# A nanobody against UPF0303 protein N865_04600

The target is UPF0303 protein N865_04600 from Actinomycetota.

Target sequence: MSGRDVLDELVAQEERLVFDRFDEDTAWELGVALREAARSAGLPIAISIRRNRQRLFHAALPGSSADNEGWLARKSAVVDRYGQSSLRVGEQFRVDGKSFEADSRLDPAVFAAHGGAFPILLRGTGCIGTVAVSGLPQREDHRLVVETLEAFLAARA

Starting nanobody, numbered sequentially rather than by an antibody scheme: QVQLVESGGGSVQAGGSLRLSCAASGYLSSIAAFGWFRQAPGKEREGVAALIRFLGETYYADSVKGRFTVSLDNAKNTVYLQMNSLKPEDTALYYCAARKNVKGDPLDPEKYDYWGQGTQVTVSA

Backbone model:
Amino acid sequence: MSGRDVLDELVAQEERLVFDRFDEDTAWELGVALREAARSAGLPIAISIRRNRQRLFHAALPGSSADNEGWLARKSAVVDRYGQSSLRVGEQFRVDGKSFEADSRLDPAVFAAHGGAFPILLRGTGCIGTVAVSGLPQREDHRLVVETLEAFLAARA
Amino acid sequence: QVQLVESGGGSVQAGGSLRLSCAASGYLSSIAAFGWFRQAPGKEREGVAALIRFLGETYYADSVKGRFTVSLDNAKNTVYLQMNSLKPEDTALYYCAARKNVKGDPLDPEKYDYWGQGTQVTVSA
Repeated sequence: MSGRDVLDELVAQEERLVFDRFDEDTAWELGVALREAARSAGLPIAISIRRNRQRLFHAALPGSSADNEGWLARKSAVVDRYGQSSLRVGEQFRVDGKSFEADSRLDPAVFAAHGGAFPILLRGTGCIGTVAVSGLPQREDHRLVVETLEAFLAARA
Repeated sequence: QVQLVESGGGSVQAGGSLRLSCAASGYLSSIAAFGWFRQAPGKEREGVAALIRFLGETYYADSVKGRFTVSLDNAKNTVYLQMNSLKPEDTALYYCAARKNVKGDPLDPEKYDYWGQGTQVTVSA
């Protein structure tokens, strides 16, 4: 799969994984869905859901650590900045022949363009927050979030 | 809620190769792992290979290590079992299975929640 093909798929995810409303109860339910999927598969992850940088949900599963908290924060910061998934931002730099670390002019202690954080997109508004996981290889962190969002939104339609 | 459909079985001479496919559909977000199992006539169903989703960890029965490879194509929701260097002892009905959690032995058939109907593999001497 070419870098352009990957990027096209990441763009398509953000066009379809959109909420009609999102409140504190939505964040709880989404967070529980992520935690249950991770627990069932034995995944050593931490989970964060934030709206306007306010924490609405956090959970840590066995095998995660404080290092994962740093990754959650840095990946979420990318979503807050770009309104795009942290994997998409990183992939766009790579497709352009650049690296986020060298070419973004953003502090790597604050920002990491690695997969695992996805924008909470509200129809008619845009990005209002982030849903993020940390603890797997970056593409798998991303895939867990996206699969959970797809099932979550389908069940609520 | 989950349907599994195997294909790719058939007859092959010893030393040959086959690739089994298992198309998964339905509520896949509930699935934590996939497994391949086999049952020869007069024998109990036994675990062959398993794959844990997301971490990508794989497990193999000792009798097939180095010869069989399990993999998952996320785009097609299809689990594969690549079987190389086949032996007459590999002759069996092969089943694809899926489980909702990874608690316990990855190759224990009692831990699996969804099953396909099986595909026959016959290896002649």

All structures and binding effects described here are computed, and only experiments could confirm them.

## CDR3 and the tip of CDR2

The binder bearing N101T is predicted to stick to the target less well than its parent, the starting design. Asn101, in CDR3, rests against the target's Ser40, whereas the mutant has no reliably modelled binding position. Threonine is also polar but branches next to the backbone, which may suit this loop poorly. The parent is kept.

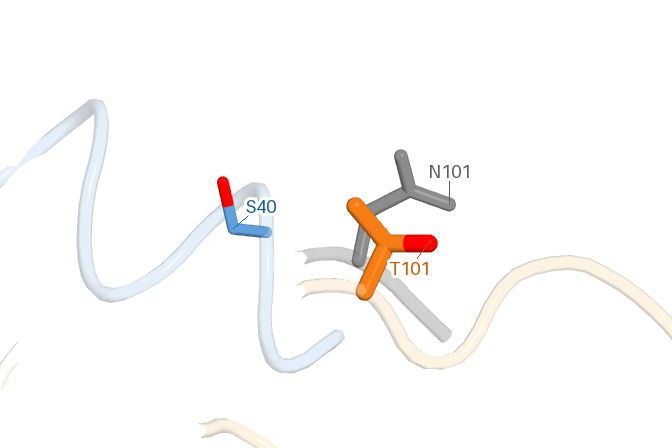
N101T beside the target's Ser40, with the old side chain in gray, the new one in orange and the target in blue. The close-ups each come from a single predicted structure, whose polar contacts are dashed; the text counts only contacts that most of the models share.

Provided F54L is present, the binder's hold on the target is expected to loosen. Phe54, in CDR2, lies against the target's Leu43, Arg143 and Leu144, bridging a loop and a helix. With leucine, the predicted complex becomes uncertain. The side chain is still hydrophobic, so the likely deficit is the reach and flat face of the ring. Phe54 stays.

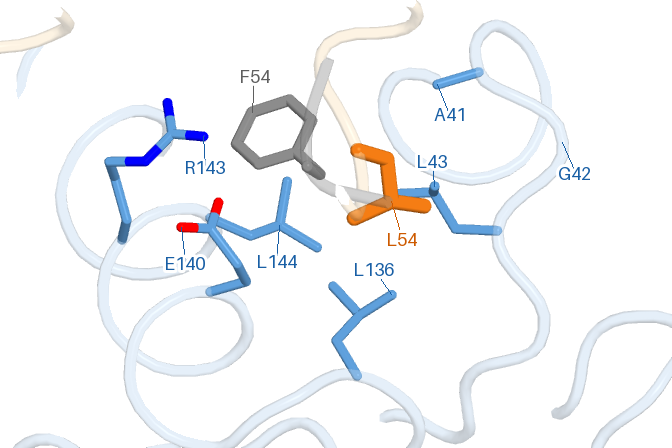
F54L overlaid on the parent's pose, near the target's Leu43, Leu136, Arg143 and Leu144.

Together, F54W, L55P and V102P render the binder less potent at binding the target in the prediction. Besides the Phe54 contacts, the parent has Leu55 against the target's Leu43, Pro44 and Leu136, while its Val102 touches Ala41 and makes a backbone-to-backbone hydrogen bond with Ser40. The mutant finds no convincing placement. Tryptophan adds bulk, and proline restricts the backbone and removes its amide hydrogen. Any of these could be responsible, and none is carried forward.

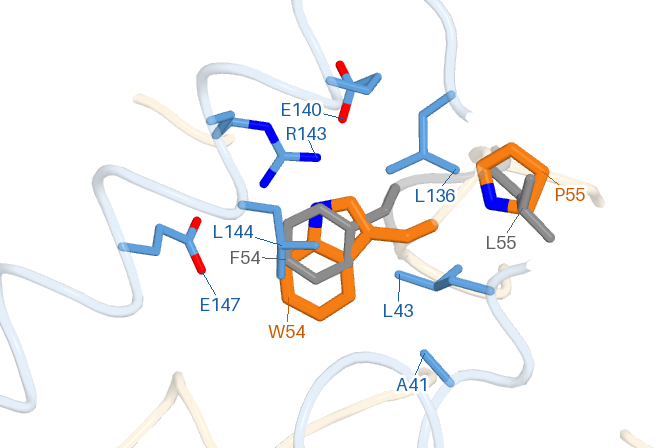
F54W and L55P overlaid on the parent's pose, near the target's Leu43, Leu136, Arg143 and Leu144.

The F54Y, L55N, G56E variant's engagement with the target likely fades. Two hydrophobic contact residues become more polar, and Gly56, which has no persistent partner on the target, gains a charge. How this mutant would dock is unclear. Polar groups may be costly around the target's Leu43 and Leu136, although the effects of the changes cannot be separated. The starting design remains the parent.

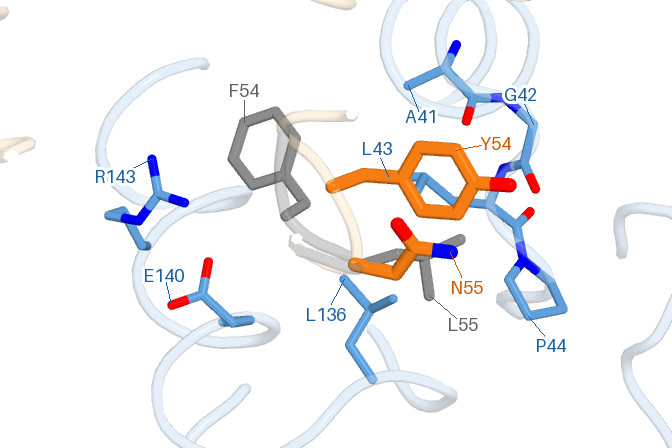
F54Y and L55N overlaid on the parent's pose, near the target's Leu43, Pro44, Leu136 and Arg143.

## Position 29 and the contacts around Leu43 and Ser40

The binder bearing S29L is predicted to stick to the target better than the parent. Ser29, in CDR1, only grazes the target's Glu147 and Ala151. Leucine settles against Ala37, Glu147 and Thr148, reaching both helices of the site. It probably covers nonpolar surface that serine leaves open, and even a glutamate offers such surface along its carbon stem. This mutant becomes the parent.

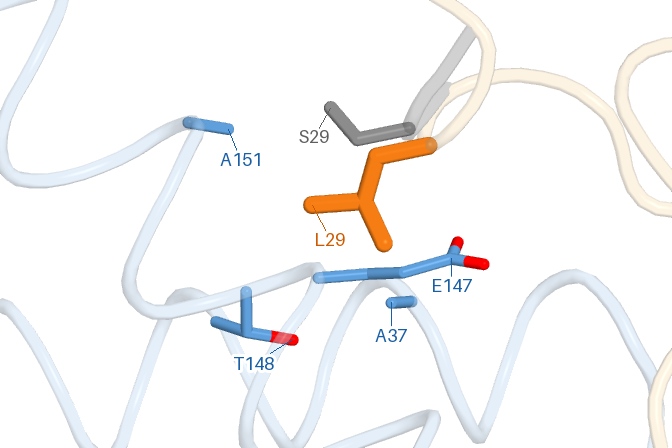
S29L among the target's Ala37, Glu147, Thr148 and Ala151.

With L55F present, the binder's hold is expected to loosen sharply. Leu55 fits against the target's loop residues Leu43, Pro44 and Leu136, but the phenylalanine mutant yields no dependable model of the complex. Hydrophobicity alone appears insufficient here, perhaps because a rigid ring is too broad for the space. Leu55 is retained.

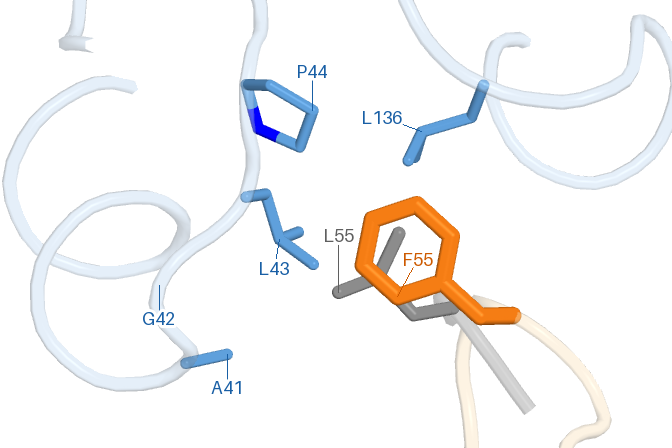
L55F beside the target's Leu43, Pro44 and Leu136.

The combination of F54H, K100H and V102T renders the binder far less potent at binding, according to the prediction. In the parent, Phe54 touches the target's Leu43, Arg143, Leu144 and Glu147, Lys100 brushes Ser40, and Val102 pairs with the Ser40 backbone and rests on Ala41. The mutant's position on the target is unresolved. Histidine at 54 and threonine at 102 roughly preserve shape while adding polarity to nonpolar contacts, a plausible cost, though K100H may also contribute. The parent is unchanged.

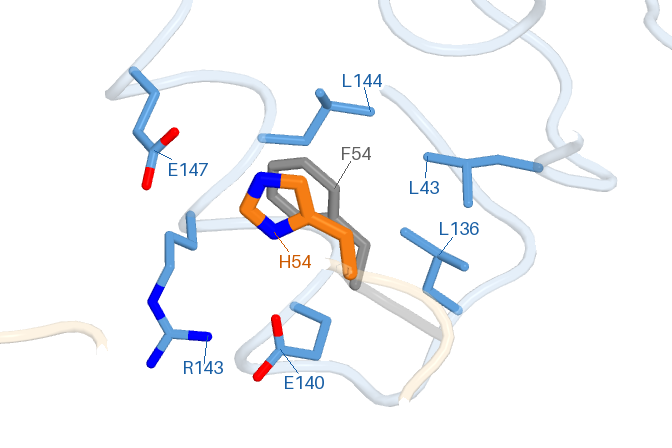
F54H overlaid on the parent's pose, near the target's Leu43, Arg143, Leu144 and Glu147.

The L55N variant's engagement with the target likely fades a great deal. This change, seen earlier in combination, now stands alone, and no trustworthy arrangement replaces leucine's packing on the target's Leu43, Pro44 and Leu136. Asparagine is close to leucine in size, but its amide would give up water for little return among these hydrocarbon side chains. Taken with L55F, this suggests that position 55 needs both a nonpolar surface and a compact shape. Leucine stays.

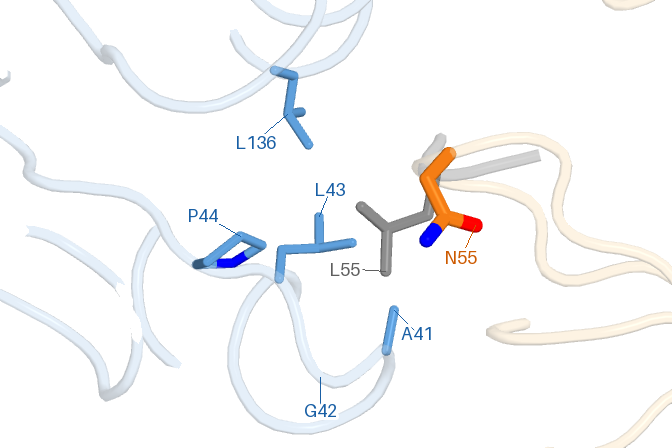
L55N overlaid on the parent's pose, beside the target's Leu43, Pro44 and Leu136.

## CDR1 and the helical face

The binder bearing Y27T, L29I and R53K is predicted to stick better than the parent. Tyr27 leans on the target's Ala151, which threonine scarcely reaches. Ile29 keeps leucine's contacts with Ala37 and Glu147 but not with Thr148. In CDR2, Lys53 preserves arginine's salt bridge to Glu147 and also lies against the target's Arg143, despite their shared positive charge. Elsewhere, the binder's framework residue Asn74 gains a hydrogen bond to Glu140.

The gains around Arg143 and Glu140 may outweigh the lighter CDR1 packing, but no single change can be credited. All three pass into the new parent.

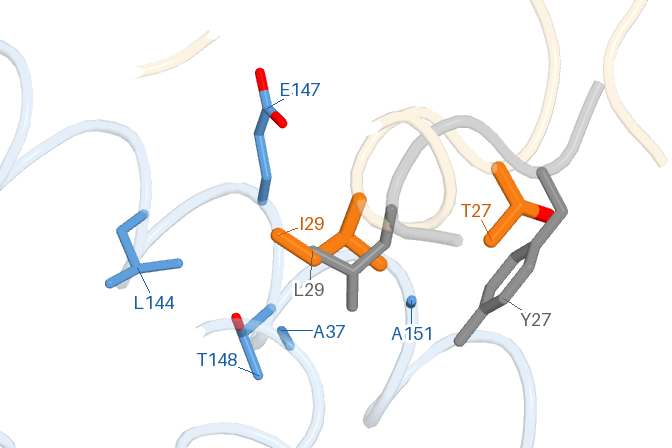
L29I and Y27T near the target's Ala37, Glu147, Thr148 and Ala151.

Provided A32Y is present, the binder's hold is expected to loosen greatly. Ala32, in CDR1, meets the target's Ala41, and with tyrosine the binder has no well-defined place on the target. Contact between alanines implies a close approach, so a large ring probably forces the surfaces apart. Ala32 is kept.

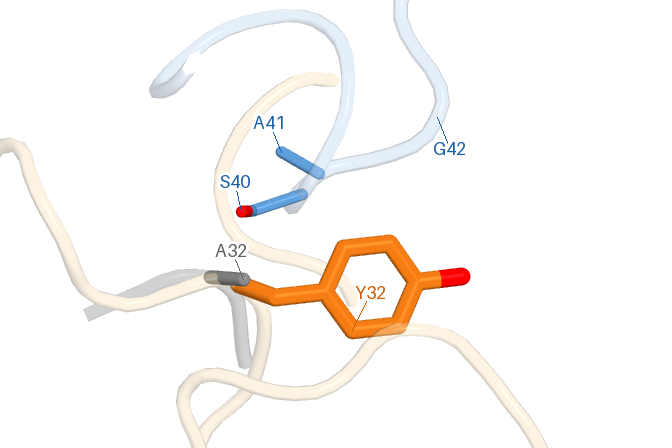
A32Y overlaid on the parent's pose, next to the target's Ser40, Ala41 and Gly42.

I29H renders the binder much less potent at binding the target, as modelled. Ile29 nestles against the target's Ala37 and Glu147, whereas the histidine mutant cannot be placed with confidence. A nearby glutamate might seem to invite histidine, but the preference for leucine over serine points to nonpolar packing here, which a flat, polar ring probably supplies poorly. Isoleucine remains.

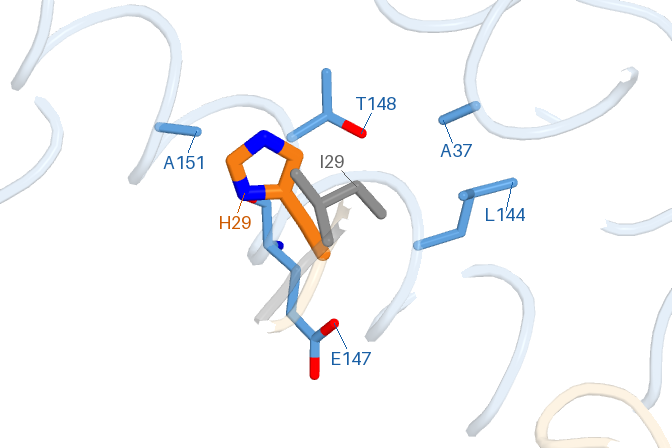
I29H overlaid on the parent's pose, among the target's Ala37, Leu144, Glu147 and Thr148.

The L28G, I29T, F54Y variant's engagement with the target likely fades markedly. Gly28, like the leucine it replaces, only skims the target's Glu147. Thr29 keeps Ala37 and Glu147 and adds Thr148. Tyr54 still lies on Leu43, Arg143 and Leu144 and forms a hydrogen bond to Glu147, but gives up Leu136, which the binder's Leu55 now touches. Lys53 loses its packing on Arg143.

These contacts do not readily explain so large a drop. Partly buried hydroxyl groups or a floppier CDR1 could contribute, and a new hydrogen bond evidently does not guarantee a better prediction. The parent is retained.

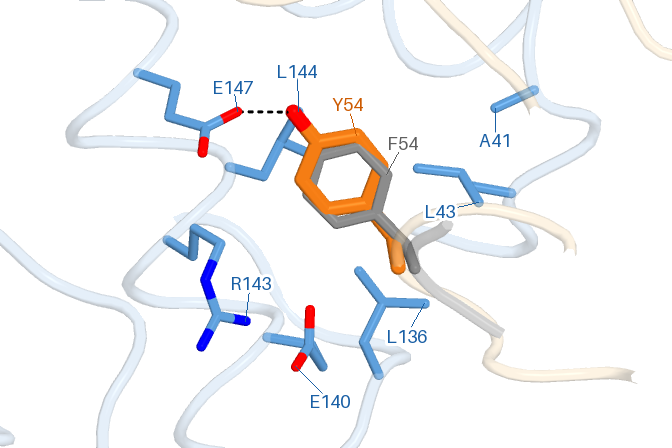
F54Y among the target's Leu43, Leu136, Arg143, Leu144 and Glu147.

The binder bearing L28Y, I29F and K53D is predicted to stick far less well than the parent. Leu28 makes only glancing contact with the target's Glu147, Ile29 packs on Ala37 and Glu147, and Lys53 lies along Arg143 while pairing with Glu147. No credible binding mode emerges for the mutant. Aspartate could attract Arg143, but it would replace the salt bridge to Glu147 with repulsion, and the new rings may crowd the helix. The blame cannot be divided, and all three changes are dropped.

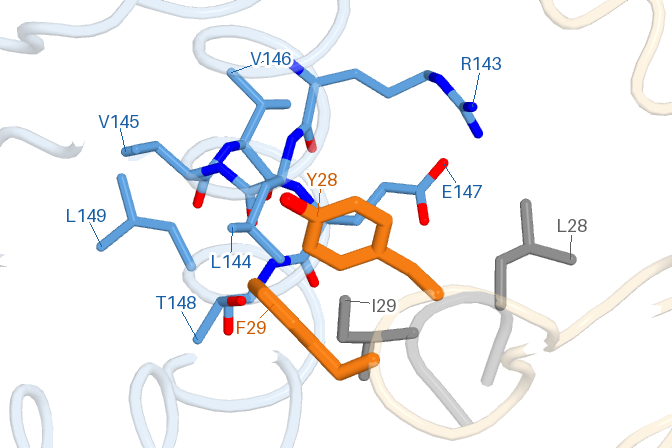
I29F and L28Y overlaid on the parent's pose, beside the target's Arg143, Leu144, Glu147 and Thr148.

## Along the CDR2 loop

With I52Q present, the binder's hold on the target is expected to tighten. Neither isoleucine nor glutamine at this position makes lasting contact with the target. The differences appear elsewhere, as Ile29 picks up the target's Thr148 and Lys53 gains a hydrogen bond to Arg143 involving the backbone. The effect is presumably indirect, perhaps a small shift in how CDR2 sits. This mutant becomes the parent.

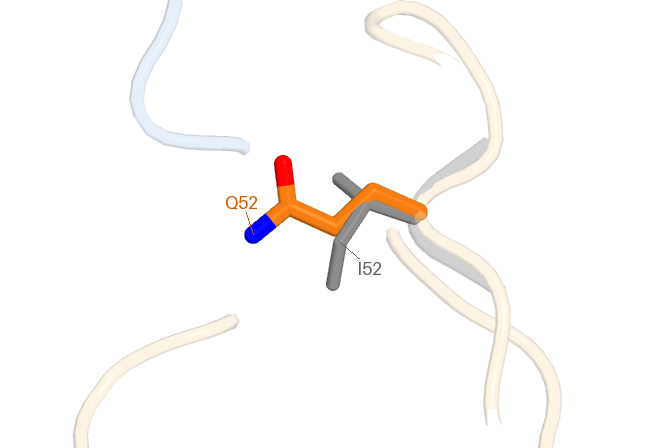
I52Q in the binder, with no target residue close enough to be drawn.

L55I renders the binder neither appreciably more nor less potent at binding in the prediction. In this parent, Leu55 packs on the target's Leu43, and isoleucine does the same. Unlike phenylalanine and asparagine, it preserves both size and aliphatic character, which likely explains the tolerance. With no clear gain, leucine is kept.

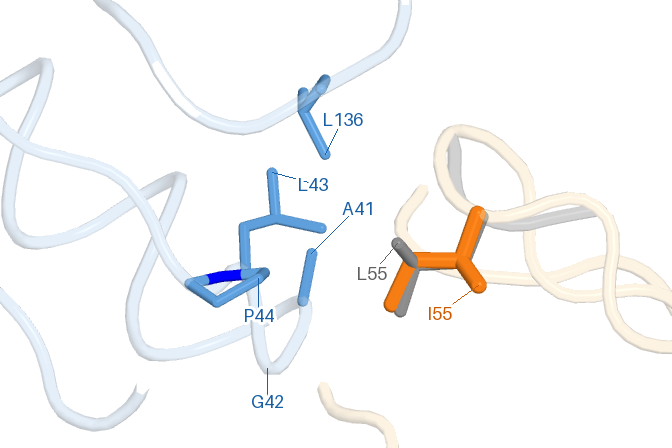
L55I beside the target's Leu43, Pro44 and Leu136.

## The interface as a whole

The best design is the I52Q mutant, which differs from the start by Y27T, S29I, I52Q and R53K. It is predicted to bind far better than the starting nanobody, and its interface is modelled with confidence.

Final sequence: QVQLVESGGGSVQAGGSLRLSCAASGTLISIAAFGWFRQAPGKEREGVAALQKFLGETYYADSVKGRFTVSLDNAKNTVYLQMNSLKPEDTALYYCAARKNVKGDPLDPEKYDYWGQGTQVTVSA

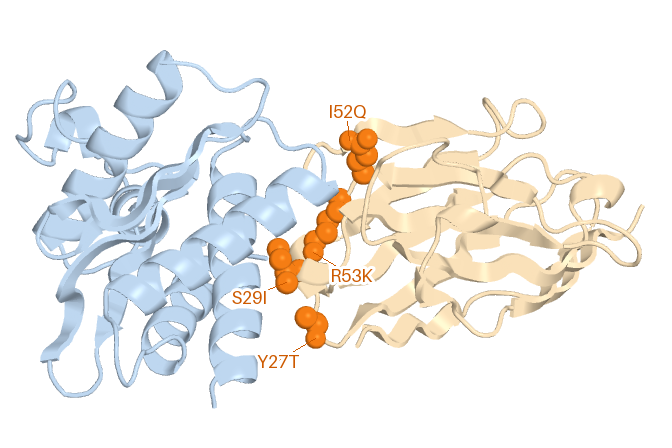
The final complex, with the target in pale blue, the binder in pale orange and the side chains that differ from the start as orange spheres.

The predictions favor a binder that covers the target's two helices and the adjoining loop residues with well-fitted nonpolar side chains. Position 29 does best with leucine or isoleucine against Ala37, Glu147 and Thr148. Position 54 favors phenylalanine among Leu43, Leu136, Arg143 and Leu144, although only leucine is tested against it in isolation. Position 55 accepts leucine or isoleucine against Leu43, and position 32 favors a small residue facing Ala41.

Around this core, the favored designs keep a positive residue at 53 paired with the target's Glu147, Asn74 hydrogen-bonded to Glu140 and Arg143, and Val102 resting on Ala41 with its backbone bonded to Ser40. They also prefer asparagine to threonine at 101, and glutamine to isoleucine at 52, just outside the contact surface.

The predictions argue against a bulky ring at 32 or 55, histidine at 29, asparagine at 55 and leucine at 54. Polar replacements at 54 and 102, prolines in the contact loops and a negative charge at 53 also look unfavorable, though that evidence comes only from combined changes.